Nanobody mutations against a Massilia STAS/SEC14 domain-containing protein

A tyrosine projects from a helix at the modelled binding site of the target, a STAS/SEC14 domain-containing protein from Massilia. Binding effects are estimated from computer-built interfaces, so neither structures nor outcomes are measured.

Target sequence: MMTDPGAALPPQLDVRVSGDLLLVEVQGEMNEAVLRACQLRVVELAHATGLRRVLYDARAMIAPGANIALMQQKLDDQLGGMKLRRAIVVPGAKLAYLARIAFFEGEDRVFYDDLDAAKAWLREGA

Starting nanobody: QVQLVESGGGLVQAGGSLRLSCAASGFTGSILLMGWYRQAPGKQRELVAAIFDNGSTDYADFVKGRFTISRGNAKNTVYLQMNSLSVEDTAVYYCATLIKYEGSGEIPQYWGQGTQVTVSS

Predicted structure:
Amino acid sequence: MMTDPGAALPPQLDVRVSGDLLLVEVQGEMNEAVLRACQLRVVELAHATGLRRVLYDARAMIAPGANIALMQQKLDDQLGGMKLRRAIVVPGAKLAYLARIAFFEGEDRVFYDDLDAAKAWLREGA
Amino acid sequence: QVQLVESGGGLVQAGGSLRLSCAASGFTGSILLMGWYRQAPGKQRELVAAIFDNGSTDYADFVKGRFTISRGNAKNTVYLQMNSLSVEDTAVYYCATLIKYEGSGEIPQYWGQGTQVTVSS
């Protein structure tokens, strides 16, 4: 019996608990399926653990088109009042721009190739 | 203190044109991009167009060649030429910029106050 009730993630994506943070690592090409799987898994882990601080390591991600960033905006509309604090670590200006489109509202910050700064900010107050 | 000053909004008939301007000042870092977003009543703010420090551009699909983003000679000024306007383009248009500061990992984004564009049928 070959059943996978939504636990498998695409090879581009790793989402896990890392201490007091939810850690998302993404590499390669982003598409709609990867984006939806990422959001679903983040929400599932946030509910299961009570954690609300998320580190996105996108330094190995290939920049997608702006339509993918707009899709993330729509997915965030469906958070149902869950408030996340997210730091997005990017390798350059294109992904910084897309991250600001994707994570438009809320307590979100973008960091250039600096995981330590992102972690420090996530751990500051609320 | 970073300031973005927008101008050029107003009332225009469908089919008409407007040109928006935005000037950025009060920063010591490097502008990575400047862009325009819009927000219609009851809708989320959405990208319209962006221009990167290397001169490349990005446009939302709904623009369909009707709008052109460009940068002024000083590189701290951005323009949005909007042609073939329709009532669906009615919104508050916001200028935004991403700035990278030397020695900082964070890339903050700054916003203007917005300028109203109203397209009448």

Numbering runs sequentially along each chain, not by an antibody scheme. Each round makes one mutation in the template, the best nanobody so far.

1. Q: What is the impact of Glu106 to Ile on binding strength? A: Predicted strength decreases, so Glu106 stays. This CDR3 glutamate rests against target Arg109 and Phe111 and forms a salt bridge with the arginine. The isoleucine variant cannot be placed reliably, but loss of the charge pair is a plausible cause.

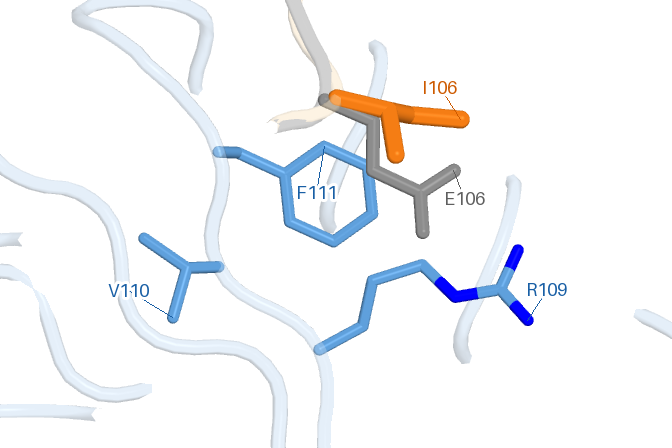
Glu106 to Ile, with the old side chain in gray, the new one in orange, and target Arg109, Val110 and Phe111 in blue. Dashes in these pictures mark polar contacts in a single prediction; a bond that most other predictions lack is treated as absent in the text.

2. Q: Is Gln109 to Met an upgrade over the template? A: No, it is a predicted downgrade and is dropped. Gln109, in CDR3, lies against target Arg100, while the methionine variant has no dependable modelled fit. Methionine has similar reach but lacks the amide, suggesting that polarity matters beside this arginine.

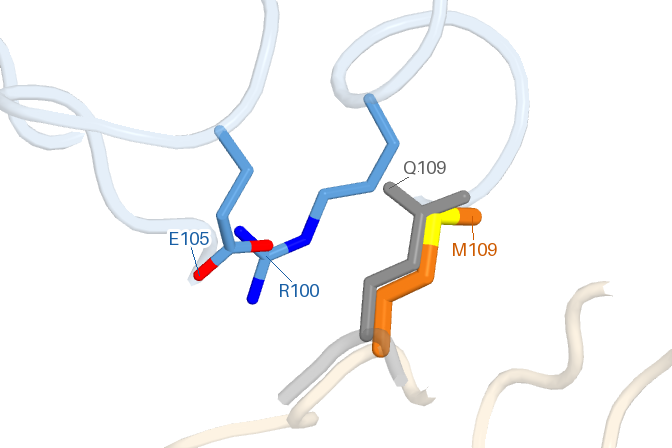
Gln109 to Met, with target Arg100 and Glu105.

3. Q: Would Lys100 to Leu tighten or loosen the grip on the target? A: It is predicted to tighten it, and Leu100 joins the template. Both side chains at this CDR3 position touch target Tyr112, but uncharged leucine probably suits the aromatic ring better. Binder Ile107 also gains packing against target Ala96 and Val110. The improvement comes despite framework losses: Tyr37 and Leu47 leave target Ile101, and Gln44 loses its hydrogen bond to target Asp77.

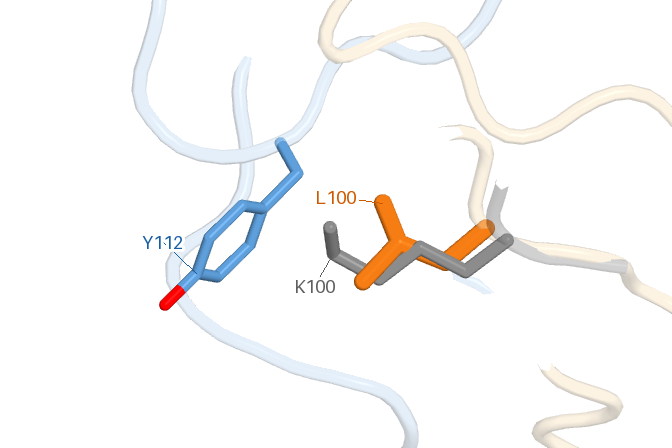
Lys100 to Leu, with target Tyr112.

4. Q: How does Gln109 to Asp affect binding strength? A: Computed strength falls sharply, so the template stands. Glutamine's contact with target Arg100 gives way to an uncertain binding arrangement. Aspartate offers a complementary charge, but its shorter side chain may fit less well.

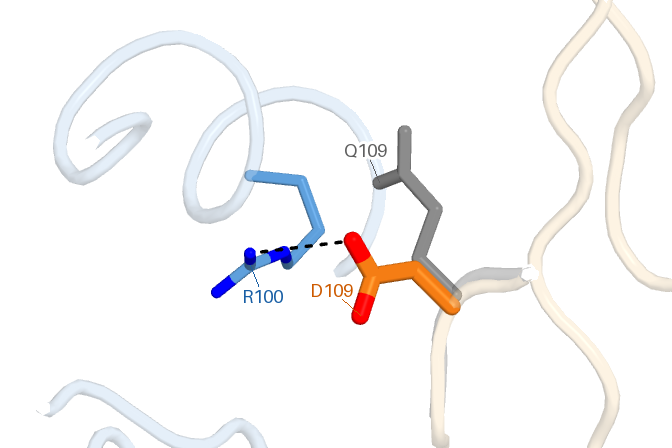
Gln109 to Asp, with target Arg100.

5. Q: Does Leu32 to Phe improve on the template? A: No, modelled binding is weaker, and Leu32 stays. This CDR1 leucine touches Ala93 on a target helix. A larger, rigid ring may be hard to accommodate there, though no trustworthy structure of the variant shows a clash.

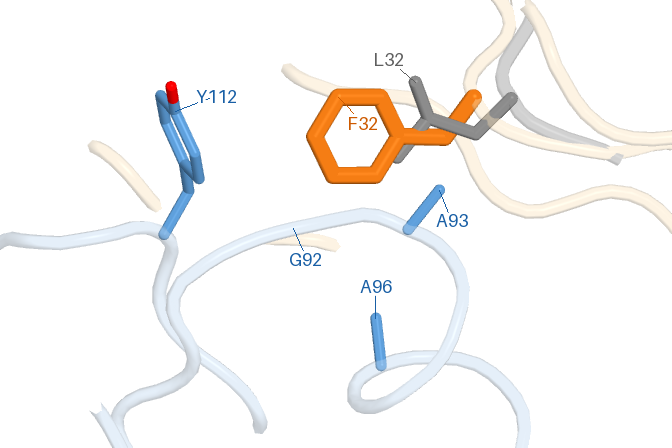
Leu32 to Phe, with target Gly92, Ala93, Ala96 and Tyr112.

6. Q: Would Gln109 to Ala tighten or loosen the grip? A: It is expected to loosen it greatly, so glutamine remains. The variant's position on the target is unresolved. Alanine's methyl group is probably too small to replace glutamine's packing against target Arg100, and it offers no polar group.

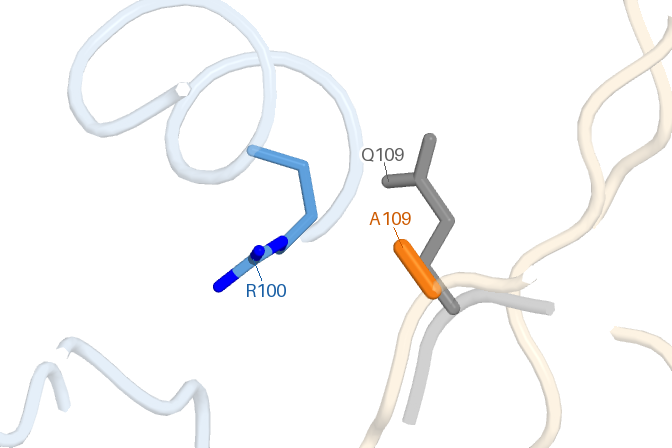
Gln109 to Ala, with target Arg100.

7. Q: What does Glu106 to Arg do to binding strength? A: Predicted strength drops steeply, and the mutation is discarded. Glutamate pairs with target Arg109 and touches Phe111, whereas the arginine variant finds no convincing placement. Charge reversal would replace attraction with repulsion, which fits the milder loss with neutral isoleucine in round 1.

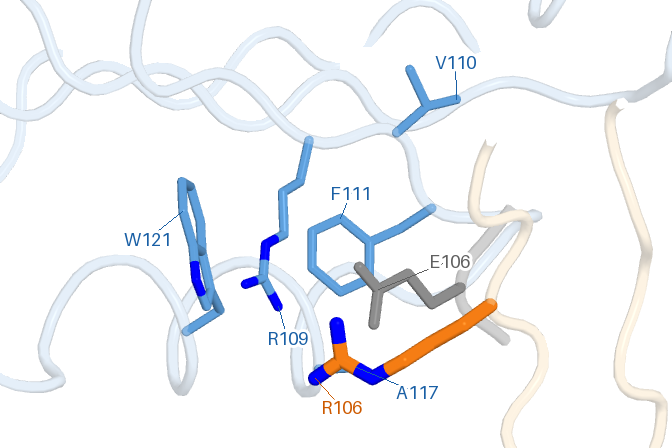
Glu106 to Arg, overlaid on the earlier design's pose, with target Arg109, Val110, Phe111, Ala117 and Trp121.

8. Q: Is Asp58 to Leu an upgrade for binding? A: No, it is a large predicted downgrade, so Asp58 stays. In the template, this CDR2 aspartate both touches and hydrogen-bonds to target Tyr97. The variant's contacts are uncertain, but leucine's side chain cannot form a hydrogen bond, which likely contributes to the loss.

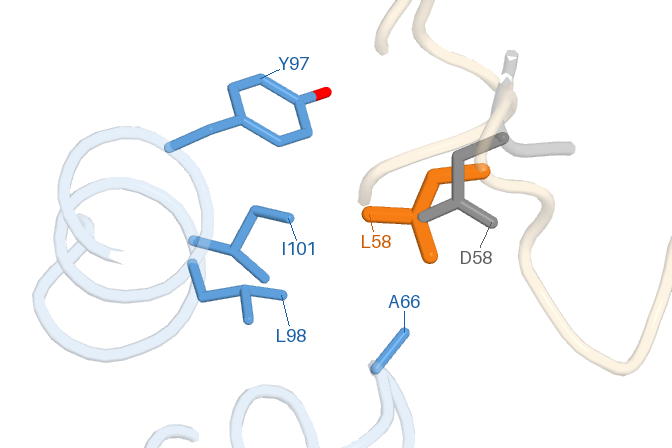
Asp58 to Leu, with target Ala66, Tyr97, Leu98 and Ile101.

9. Q: Would Gly105 to Ser tighten or loosen the hold on the target? A: It tightens the modelled hold greatly, and Ser105 enters the template. This CDR3 glycine makes a backbone-to-backbone hydrogen bond with target Tyr112. Serine keeps that bond and adds packing and a hydrogen bond to Asp114 in a target loop. A small hydroxyl-bearing side chain suits a neighbouring carboxylate, which probably explains the gain.

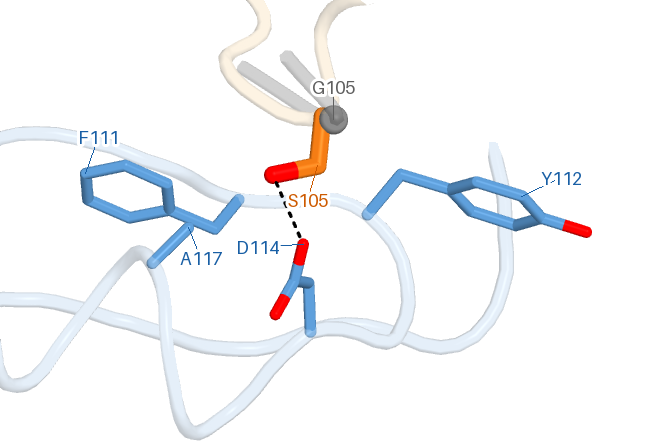
Gly105 to Ser, with target Phe111, Tyr112, Asp114 and Ala117.

10. Q: What is the impact of Ile107 to Ser on binding? A: Computed strength decreases greatly, so Ile107 is retained. This CDR3 isoleucine nestles against target Ala96, Val110 and Tyr112, while its backbone hydrogen-bonds to target Arg100 and Val110. The serine variant yields no reliable complex, and its small polar side chain would presumably leave the hydrophobic patch unfilled.

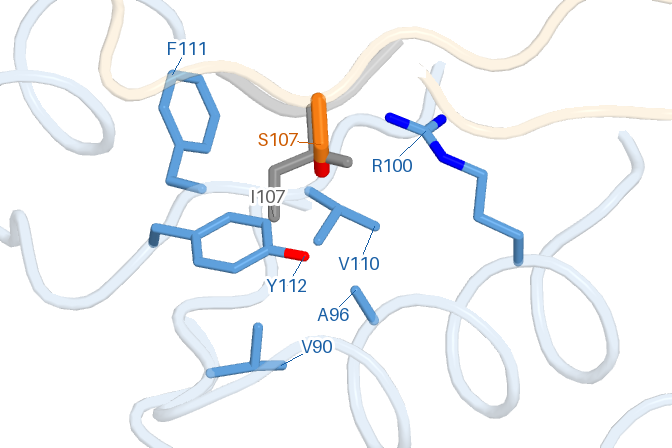
Ile107 to Ser, with target Val90, Ala96, Arg100, Val110, Phe111 and Tyr112.

11. Q: Is Tyr101 to Pro an upgrade over the template? A: Yes, it is a predicted upgrade, and Pro101 is carried forward. Neither residue makes lasting contact with the target, so contacts do not explain the result. Proline restricts the backbone and might hold CDR3 in a shape suited to binding.

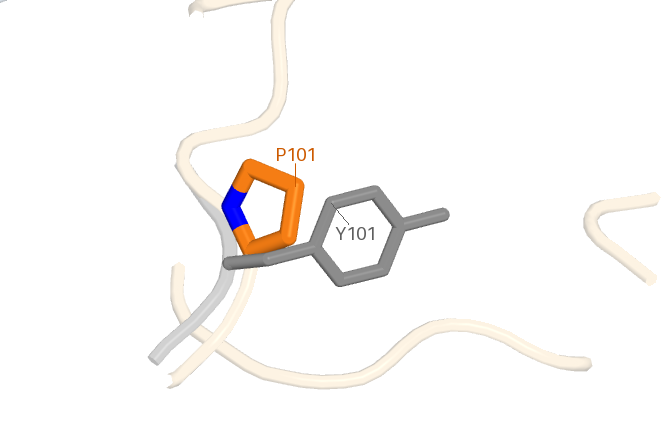
Tyr101 to Pro, with no target residue near enough to draw.

12. Q: Would Ala50 to Leu tighten or loosen the grip? A: The predicted grip is far looser, so Ala50 stays. Both side chains at this CDR2 position touch target Tyr97. With leucine, however, binder Phe52 and Asp58 lose their packing against that tyrosine, and the Asp58 hydrogen bond disappears. The extra bulk seems to crowd its neighbours away from the ring.

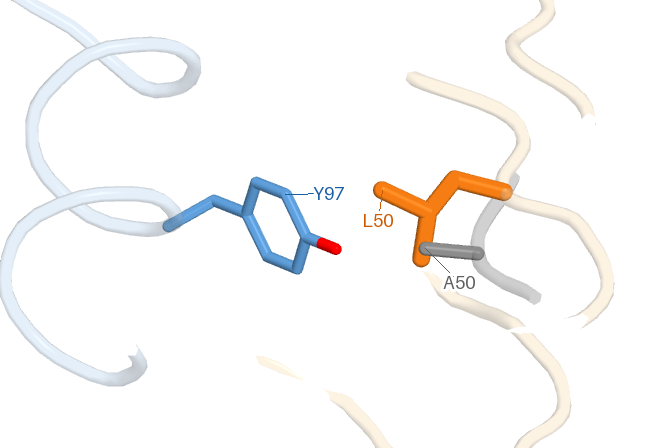
Ala50 to Leu, with target Tyr97.

13. Q: How does Gln109 to Asp affect binding now that the template carries Ser105 and Pro101? A: Predicted strength again falls sharply, and glutamine stays. This time aspartate is modelled touching target Arg100 and forming a salt bridge with it, but binder Ile107 loses contact with target Ala96. The shorter side chain may shift the loop to reach its partner, costing more than the charge pair returns.

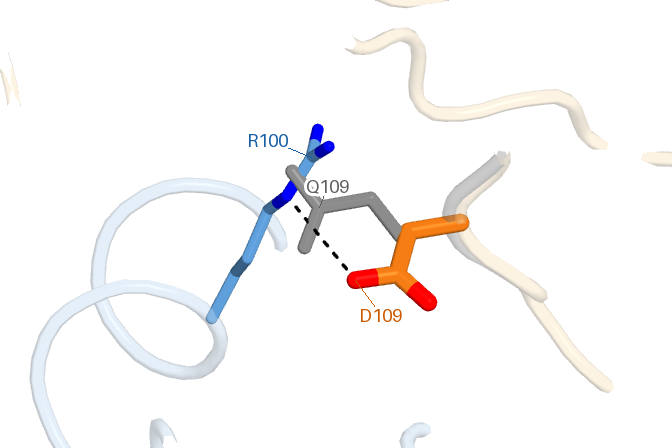
Gln109 to Asp, with target Arg100.

14. Q: Does Ser105 to Glu improve on the template? A: No, computed binding is far weaker, so Ser105 remains. Serine hydrogen-bonds to target Asp114 and the Tyr112 backbone, while the glutamate variant cannot be positioned with confidence. A longer, negative side chain would probably be repelled by Asp114 and may not fit where glycine and serine do.

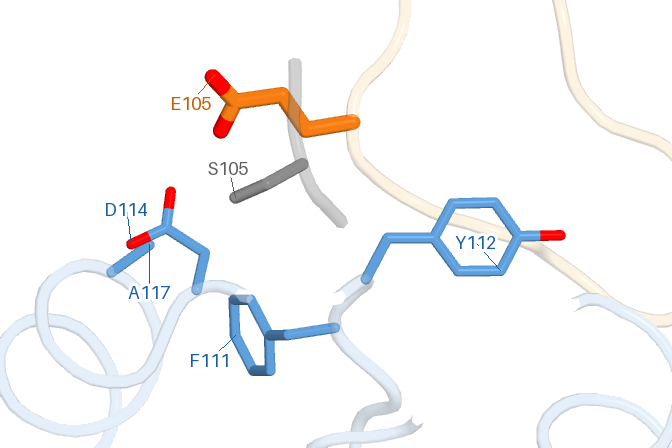
Ser105 to Glu, with target Phe111, Tyr112, Asp114 and Ala117.

15. Q: Would Ile107 to Glu tighten or loosen the grip? A: It is expected to loosen it greatly, leaving the template unchanged. No dependable arrangement emerges for the variant. Glutamate would put a charge where isoleucine meets target Ala96, Val110 and Tyr112. Together with the serine result, this suggests a need for hydrophobic bulk.

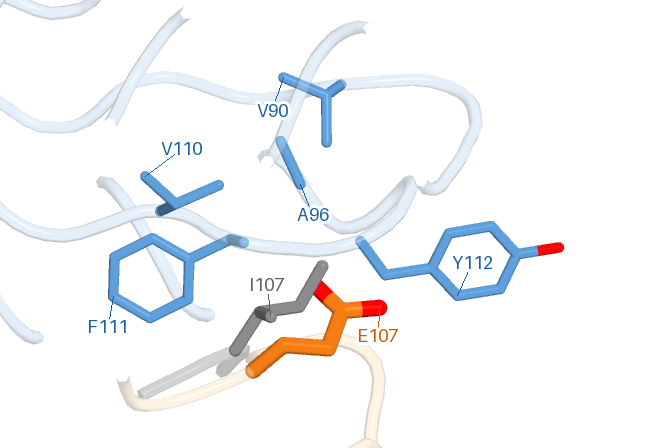
Ile107 to Glu, overlaid on the earlier design's pose, with target Val90, Ala96, Val110, Phe111 and Tyr112.

The best design combines Lys100 to Leu, Gly105 to Ser and Tyr101 to Pro. It is predicted to bind far better than the start, with a confidently modelled interface.

Final nanobody: QVQLVESGGGLVQAGGSLRLSCAASGFTGSILLMGWYRQAPGKQRELVAAIFDNGSTDYADFVKGRFTISRGNAKNTVYLQMNSLSVEDTAVYYCATLILPEGSSEIPQYWGQGTQVTVSS

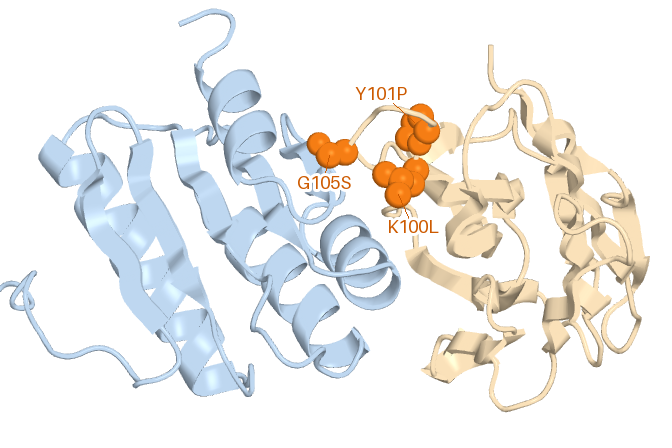
The final complex, with the target in pale blue, the binder in pale orange, and side chains that differ from the start as orange spheres.

The predictions favor a binder that surrounds target Tyr97 while laying CDR3 along the target strand from Arg109 to Tyr112. Binder Leu33, Leu47, Phe52 and Leu98 pack around the tyrosine, together with a small Ala50 and a hydrogen-bonding Asp58. Binder Leu32 meets target Ala93, and framework Arg45 and Trp111, untested here, cover target Phe104.

In CDR3, the predictions favor hydrophobic Leu100 and Ile107 against target Tyr112, small polar Ser105 beside target Asp114, acidic Glu106 opposite target Arg109, and neutral polar Gln109 against target Arg100. Proline is preferred to tyrosine at binder position 101, possibly for loop shape. They disfavor extra bulk at binder positions 32 and 50, hydrophobic replacements at 58 and 106, positive charge at 106, glutamate at 105, and polar or charged residues at 107. At binder position 109 they disfavor methionine, alanine and aspartate, even when aspartate supplies a salt bridge.